The target is a Clostridium chaperone of the HypC/HybG/HupF family, whose members help hydrogenases mature. The binding site spans several strands and neighbouring loops, mixing hydrophobic and charged side chains.

Target sequence: MGITIPLKVIEIKGNEAVGEINGMRKNVRIDFIDSLEEGDYILINSGVALNKVSKKDALEIKEYMDSMSKL

The starting binder is a 124-residue nanobody: QVQLVESGGGLVQAGGSLTLSCVASGRTSGISATGWFRQAPGKEREFVAAIFISSRFTNYADSVKGRFTISRDDAKNTVYLQMNSLKPEETAVYYCAASAPGPGGGDSPPELYWGQGTQVTVSS

Folding the sequences together gives this model.
């Protein structure tokens, strides 16, 4: 029942990556993604990356999340 | 602890089909994703397909898209990999893996739990 959030990939180490959103860094598993490079955007859930997304889509999701936090 | 048992491997002719099964037991309520990997002799283990439990999102390696289908039967805690149009280069040991919380908990990334593997051999 986790929440899906977007991250920008900052660093890749084997089957894990460091992603960033709003200045906060998170460690995530990337085993279930065929290929990934630093600078890619991903959606994660419960600490596991689901898929790569475009920068545009990641920013749209981030804006939605940011607007909800103002409530 | 999560235990995974693969089955369904065997010998098949090129162009043929097989269905692999991965049955999960133990503390299965924490599993967030289950996937398949394969390892051919002398090569590194590679990702094949995954299914995410809550979202039902599926992801595939480019090499298998359109030919392989991953699915889940929630009642049986079983994930399936339907493999169609098999190629000789897909001969490998196929492993099931599940992502679930590790014993440390907290902010740590989840851990990956592995099955024993099942051999798939695709003859020319």
């Amino acid at each position: 029942m986790g929440i899906t959030i977007p991250l920008k990939v900052i660093e890749i180490k084997g089957n894990e990556a460091v992603g960033e959103i709003n200045g906060m860094r998170k460690n995530v598993r990337i085993d279930f993604i065929d290929s990934l490079e630093e600078g890619d955007y991903i959606l994660i859930n419960s600490g596991v990356a689901l898929n790569k997304v475009s920068k545009k889509d990641a920013l749209e999701i981030k804006e939605y999340m940011d607007s909800m936090s103002k409530l | 602890q999560v235990q995974l048992v693969e089955s369904g491997g065997g010998l098949v002719q090129a162009g043929g089909s097989l269905t692999l099964s991965c049955v999960a037991s133990g503390r299965t309520s924490g599993i967030s994703a289950t996937g398949w990997f394969r390892q051919a002799p002398g090569k590194e283990r590679e990702f094949v397909a995954a299914i995410f439990i809550s979202s039902r999102f599926t992801n595939y390696a480019d090499s298998v898209k359109g030919r392989f289908t991953i699915s889940r039967d929630d009642a049986k805690n079983t994930v399936y990999l339907q493999m169609n149009s098999l190629k000789p280069e897909e001969t490998a040991v196929y492993y099931c893996a599940a992502s679930a919380p590790g014993p440390g908990g907290g902010d740590s990334p989840p851990e990956l739990y592995w099955g024993q593997g099942t051999q798939v051999t695709v003859s020319s």

Numbering is sequential along each chain, with no antibody scheme applied. All structures and binding effects described here are computed predictions, not laboratory measurements.

At the start, the target's F32 lies among binder framework residues F37 and F47 and side chains from the three binding loops, CDR1 to CDR3. CDR2 also covers the target strand from V48 to N51, while CDR3 reaches target R29 and D31. Each step alters the template, meaning the best design so far.

Q: If we swap in A33Q, T34M and P110I, is the binder predicted to hold the target any differently?

A: Yes, it is predicted to hold far less well, so the template stays. In CDR1, A33 rests against target F32 and T34 grazes it, while P110 in CDR3 lies on target R29, G47 and V48. The variant has no reliable pose, and the loss cannot be assigned to one substitution.

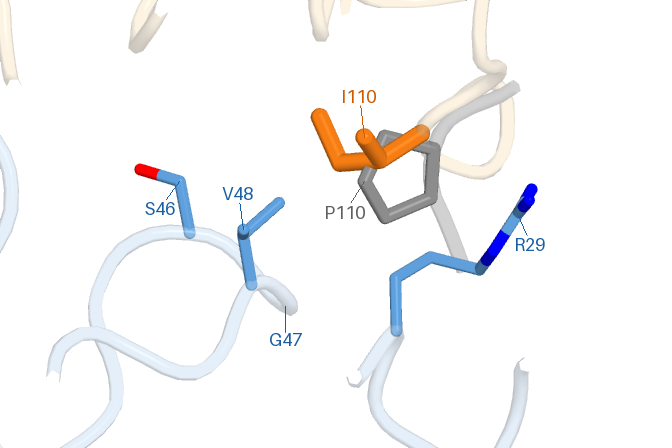
Binder P110I, with the old side chain in gray, the new one in orange, and target R29, S46, G47 and V48 in blue. The close-ups each come from a single predicted structure, whose polar contacts are dashed; the text goes by what most predictions agree on, which may be fewer bonds.

Q: Would the F57T, N59M and S99L variant be expected to bind less well than the template?

A: Yes, much weaker binding is predicted, and the variant is dropped. In the template, F57 in CDR2 covers target L50 and N51, N59 hydrogen-bonds to the backbone of target F32, and S99 in CDR3 touches that same residue. Losing the ring or the amide could be costly, but this step cannot separate the effects.

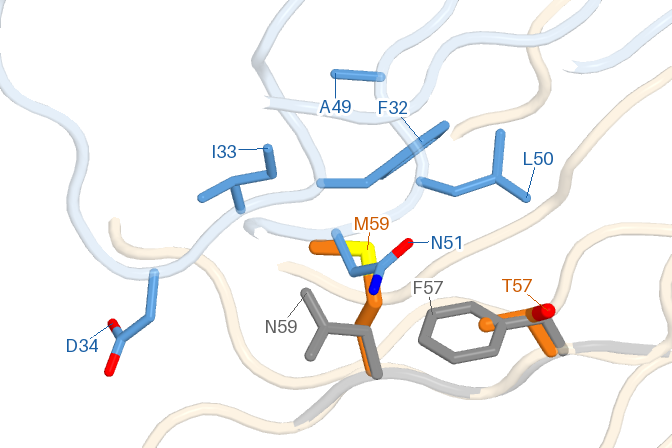
Binder N59M and F57T, overlaid on the template's pose, near target F32, L50 and N51.

Q: Sort the combination S32W, A97M and P110Y into one predicted bin: stronger binder, weaker binder, or no change.

A: Weaker binder, by a wide predicted margin. Binder S32 only brushes target S46 and V48, and binder A97 only brushes target F32. All three substitutions add bulk, so crowding is plausible, though no dependable pose confirms it.

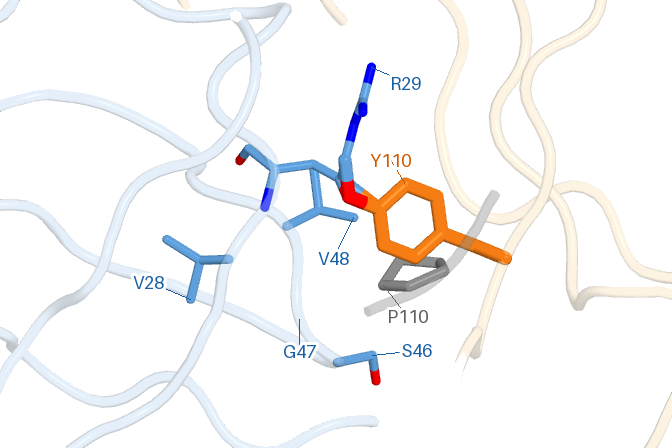
Binder P110Y beside target R29, G47 and V48.

Q: What verdict would you give S32G for binding the target?

A: Neutral; predicted binding is about flat, and the template keeps serine. Glycine gives up the faint contact with target S46 and V48, which suggests that this CDR1 serine contributes little.

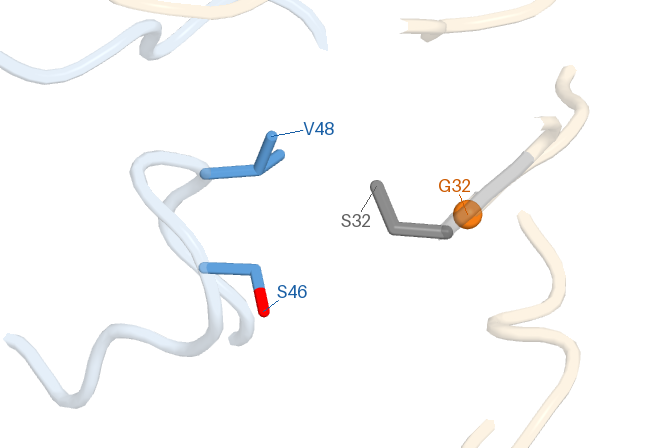
Binder S32G beside target S46 and V48.

Q: State whether S99L, P110I and L112R together are favourable or unfavourable for binding.

A: Favourable in the prediction, and all three CDR3 substitutions enter the template. Where S99 touched only target F32, L99 also reaches target D31 and V48. I110 leaves target G47 and V48 but stays against R29, adding a hydrogen bond from its own backbone.

R112 trades leucine's packing against target D31 and F32 for a salt bridge to D31 and a hydrogen bond to N15, although it approaches the target's positive R29. Fuller packing and charge pairing probably outweigh that repulsion, but the credit belongs to the set.

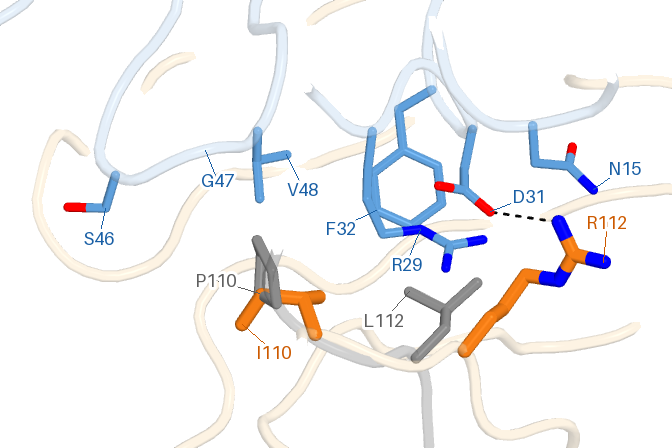
Binder L112R and P110I among target N15, R29, D31 and F32.

Q: Could you give your verdict on F57I, L99Y and I110Y together: a help, a hindrance, or neither?

A: A severe predicted hindrance, so none is kept. Binder L99 fits against target D31, F32 and V48, with binder I110 against target R29. Two tyrosines may be too bulky there, but the variant cannot be placed reliably, and binder position 57 changes too.

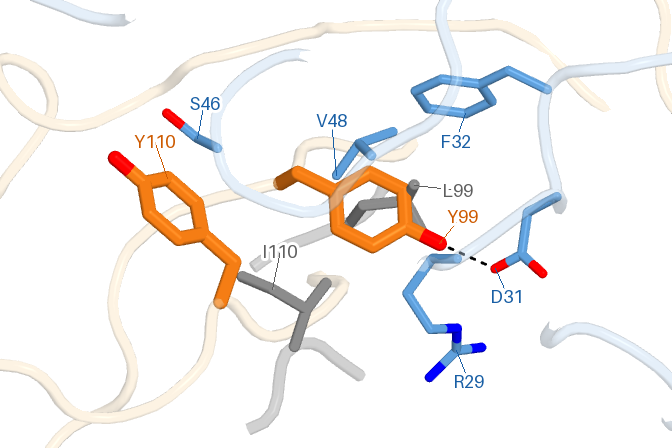
Binder L99Y and I110Y near target R29, D31, F32 and V48.

Q: If we swap in N59M alone, does the modelled hold on the target change?

A: Yes, the modelled hold is far weaker, and N59 stays. In this template, the CDR2 asparagine hydrogen-bonds to the backbone of target F32 and L50 and rests against target N51. Methionine has no amide to make those bonds, so this polar link appears important for seating the binder.

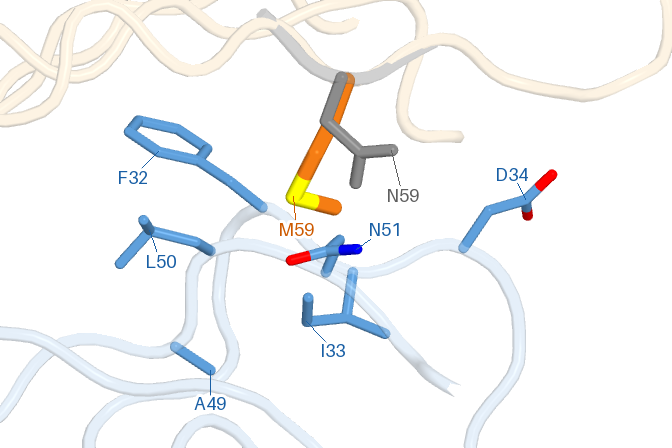
Binder N59M, overlaid on the template's pose, near target F32, L50 and N51.

Q: Would weaker binding be expected from L99V, I110Y and R112L together?

A: Yes, weaker binding is predicted, and the template stands. V99 keeps target F32 and V48 but exchanges D31 for R29. Y110 shifts to target S46 and G47, losing the hydrogen bond to R29. L112 packs against target D31 and F32 without arginine's salt bridge or hydrogen bond. These polar losses may explain the decline, despite new hydrogen bonds from binder D107 and S108 to target N27 and E16, respectively.

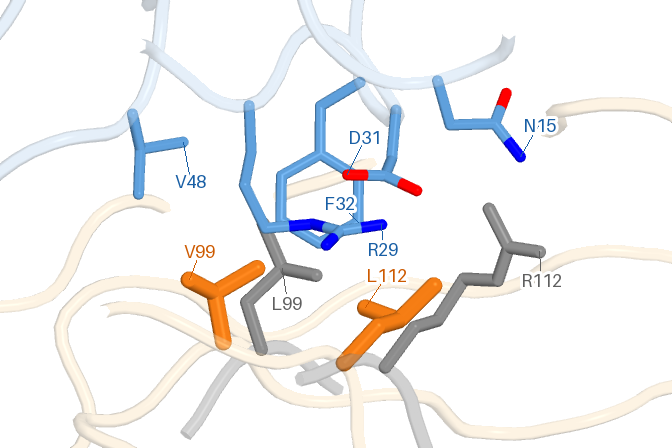
Binder L99V and R112L among target N15, R29, D31 and F32.

Q: Which predicted bin suits A33V, F52V and A97W together: stronger binder, weaker binder, or no change?

A: A much weaker binder is predicted, and it is discarded. F52 in CDR2 spreads over target V48, A49 and L50, a surface valine probably cannot span. Larger replacements for the two alanines might also crowd target F32. Without a credible pose, both explanations remain open.

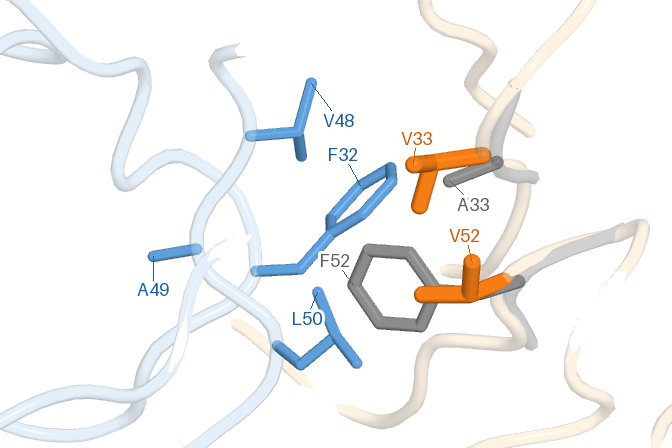
Binder F52V and A33V, overlaid on the template's pose, near target F32, V48, A49 and L50.

Q: What verdict would you give R112Y?

A: Unfavourable; predicted binding falls sharply, and R112 stays. Tyrosine cannot replace the salt bridge to target D31 and may miss the hydrogen bond to target N15. Since designs with leucine here still dock, the rigid ring may be a problem beyond the lost charge.

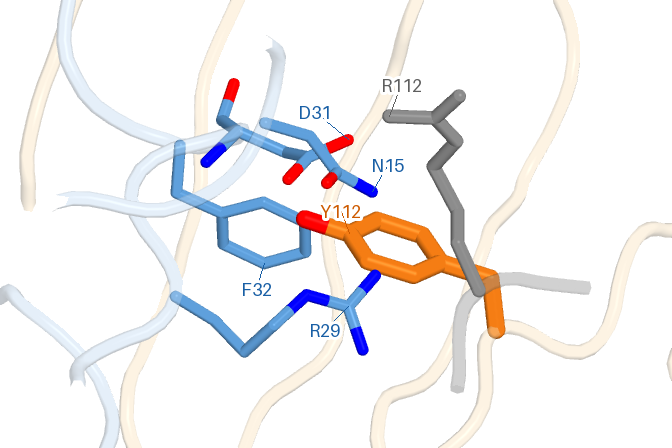
Binder R112Y beside target N15, R29, D31 and F32.

Q: State whether S32L is favourable or unfavourable for binding.

A: Favourable, as computed, and L32 joins the template. Serine only skimmed target V48, whereas leucine settles against target S46 and V48. Binder I110 also gains contact with target G47. A longer nonpolar side chain seems to fill space that serine and glycine leave empty.

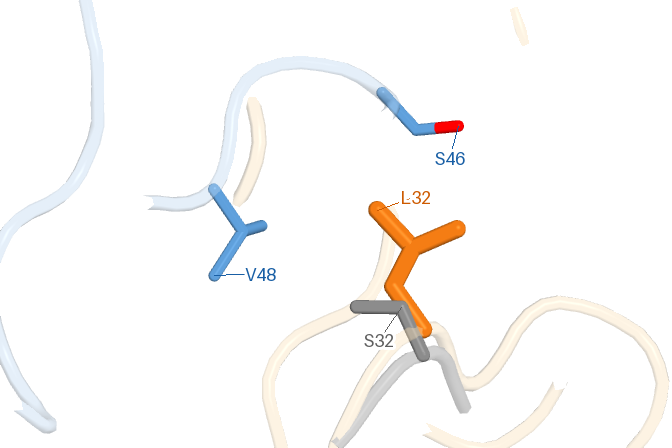
Binder S32L beside target S46 and V48.

Q: Is L99F a help, a hindrance, or neither for binding?

A: A predicted hindrance, so leucine remains. Phenylalanine keeps target D31 and F32 but touches R29 in place of V48. Binder I110 gains target V48 yet loses its hydrogen bond to R29, while binder L32 and F47 lose target V48 and D34, respectively. The ring appears to unsettle the surrounding fit despite being hydrophobic.

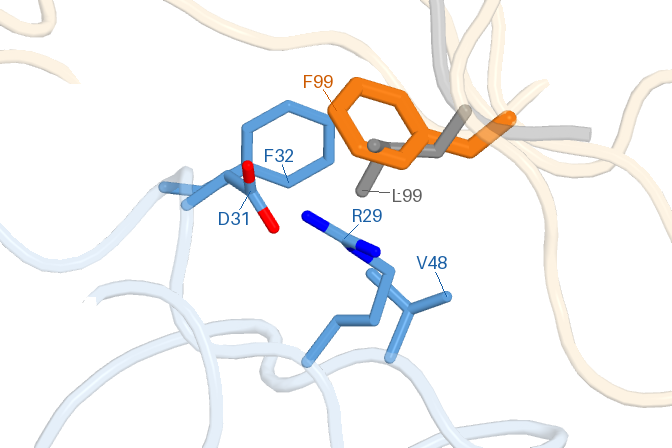
Binder L99F among target R29, D31, F32 and V48.

Q: If we swap in F57Y, I110Q and R112H, is the binder expected to hold on any differently?

A: Yes, it is expected to lose much of its hold, and the template stays. Histidine is shorter than arginine and mostly neutral, making it a poor partner for target D31. The other substitutions add polarity where the binder packs against target L50 and N51, and R29 and G47. Any of the three could contribute.

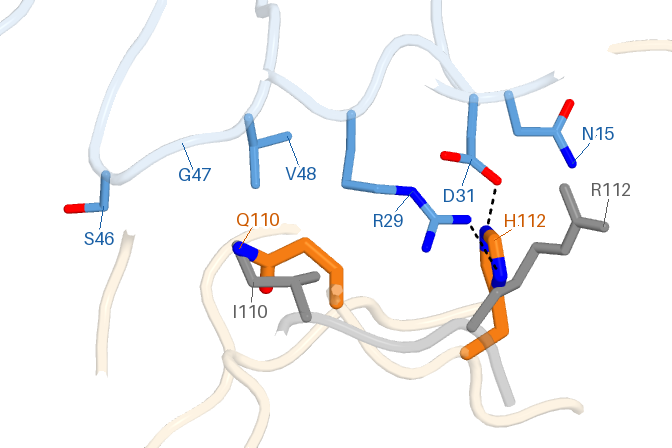
Binder I110Q and R112H near target N15, R29, D31 and G47.

Q: Would the E111F variant be expected to bind less well than the template?

A: Yes, far weaker binding is predicted, so E111 is retained. This CDR3 glutamate hardly meets target R29, and the contacts do not explain so large an effect. Its negative charge might ease the closeness of binder R112 to that target arginine.

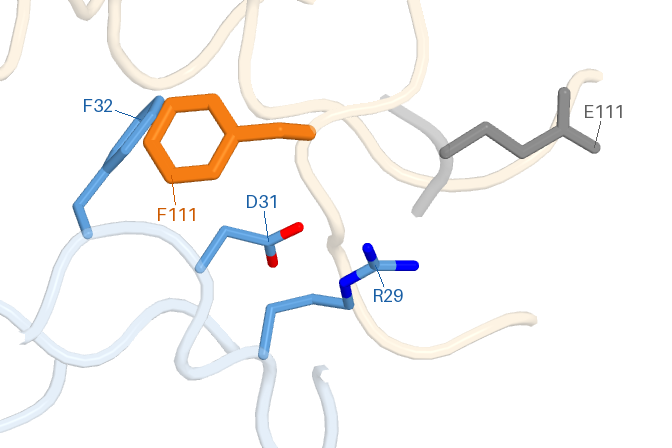
Binder E111F, overlaid on the template's pose, near target R29, D31 and F32.

Q: Sort L99K into one of three predicted bins: stronger binder, weaker binder, or no change.

A: Weaker binder, with a large predicted loss, and L99 stays. Lysine might seem a match for target D31, but the leucine it replaces also lies against target F32 and V48. Burying a charge beside those hydrophobic groups is probably costly, although no trustworthy pose emerges to show it.

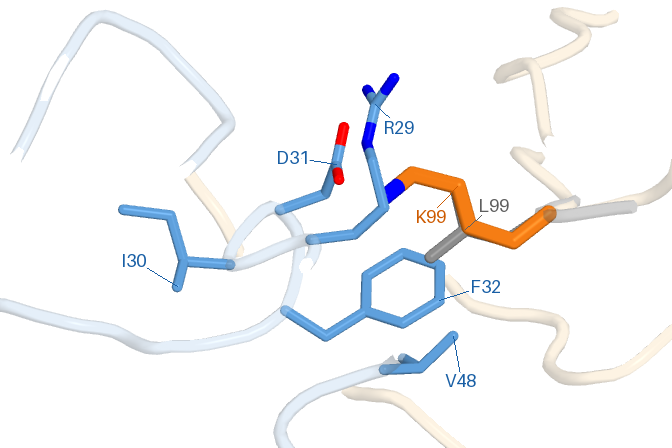
Binder L99K, overlaid on the template's pose, near target R29, D31, F32 and V48.

Q: What verdict would you give T34S, L99Y and I110R together?

A: Unfavourable; computed binding drops steeply, and the set is discarded. Binder T34 has only marginal contact with target F32. Y99 puts a ring where phenylalanine already fared poorly, and R110 would bring positive charge toward target R29. Both are suspects, but neither is tested alone.

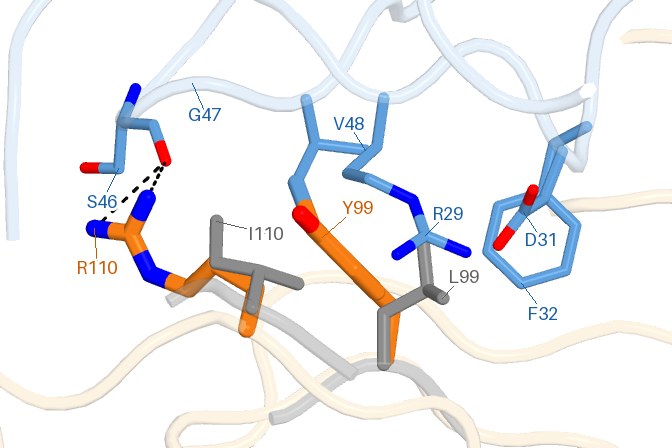
Binder L99Y and I110R near target R29, D31, F32 and V48.

Q: State whether G35A is favourable or unfavourable for binding.

A: Unfavourable in the prediction, so this CDR1 glycine stays. The added methyl turns a glancing contact with target F32 into packing, and binder A97 and R112 gain packing against target F32 and D31, respectively. Binder D62, however, loses its backbone hydrogen bond to target D34, along with a close approach of like charges. The contacts give no clear explanation, though the methyl may shift how the target sits.

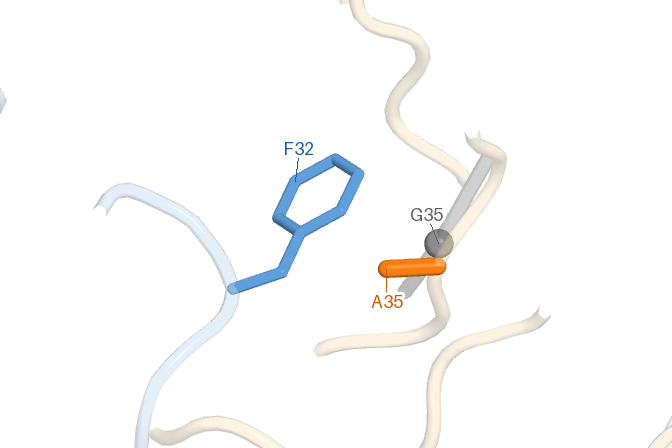
Binder G35A beside target F32.

Q: Could you give your verdict on A33Q, S55V and F57I together: a help, a hindrance, or neither?

A: A predicted help, and all three enter the template. Q33 keeps alanine's contact with target F32, adds V48 and hydrogen-bonds to the backbone of target A49. In CDR2, V55 grazes target L50 where serine had no steady contact, and I57 keeps L50 but releases target N51.

Binder A97 and L99 gain packing against target F32 and R29, respectively. Meanwhile, binder L32 leaves target V48, and binder N59 and D62 lose their hydrogen bonds to target L50 and D34. Glutamine's reach to the strand backbone is a plausible source of the gain, but no variant isolates it.

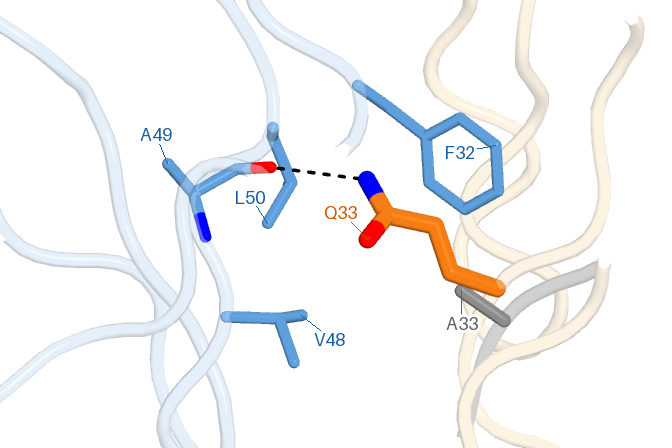
Binder A33Q beside target F32, V48, A49 and L50.

Q: If we swap in Q33A, F52L and R112E, does the predicted hold change?

A: Yes, the predicted hold is far weaker, and the template stands. Alanine cannot make glutamine's hydrogen bond to target A49, and leucine offers less surface than F52 to target N45, V48 and L50. Glutamate would face target D31 with a like charge in place of a salt bridge. With no reliable pose, their shares of the loss are unknown.

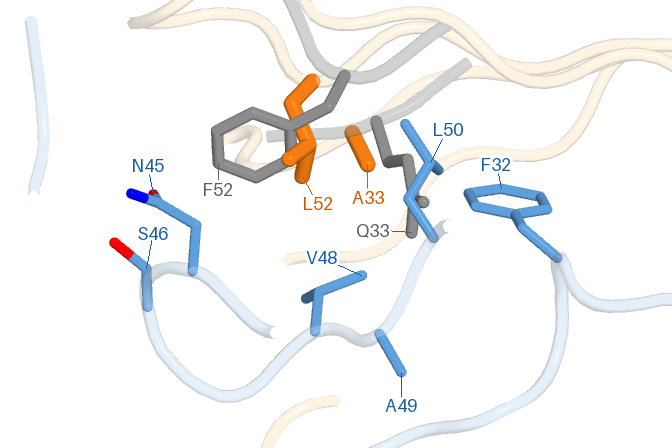
Binder F52L and Q33A near target F32, N45, V48, A49 and L50.

The best design overall carries S32L, A33Q, S55V, F57I, S99L, P110I and L112R, and is predicted to bind far better than the starting nanobody.

Final sequence: QVQLVESGGGLVQAGGSLTLSCVASGRTSGILQTGWFRQAPGKEREFVAAIFISVRITNYADSVKGRFTISRDDAKNTVYLQMNSLKPEETAVYYCAALAPGPGGGDSPIERYWGQGTQVTVSS

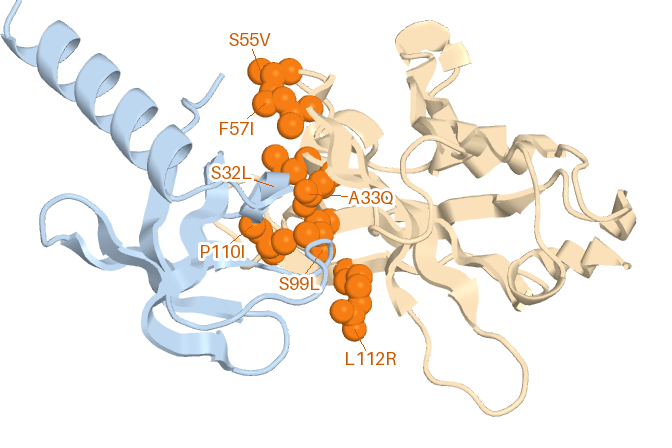
The whole final complex, with the target in pale blue, the binder in pale orange and side chains that differ from the start as orange spheres.

The predictions favour a binder that encloses target F32 in a largely hydrophobic pocket, formed here by Q33, F37, F47, A50, A97 and L99. Leucine is the best residue tried at binder position 99, and glycine does better than alanine at 35. Along the target's stretch from N45 to L50, the favoured design offers nonpolar side chains: L32, the aromatic F52 and I57.

They also favour well-placed polar groups around that core. The amides of binder N59 and Q33 bond to the target backbone at F32 and A49, binder I110 offers packing and a backbone hydrogen bond to target R29, and binder R112 pairs with target D31. Single substitutions support L32, G35, N59, L99, E111 and R112 in the binder, whereas Q33, V55, I57 and I110 are supported only in combination.

The predictions argue against a ring or a positive charge at binder position 99, methionine at 59, and aromatic replacements for E111 or R112. Replacing binder F52 with smaller residues or enlarging A97 also fares badly, though only ever tested alongside other substitutions.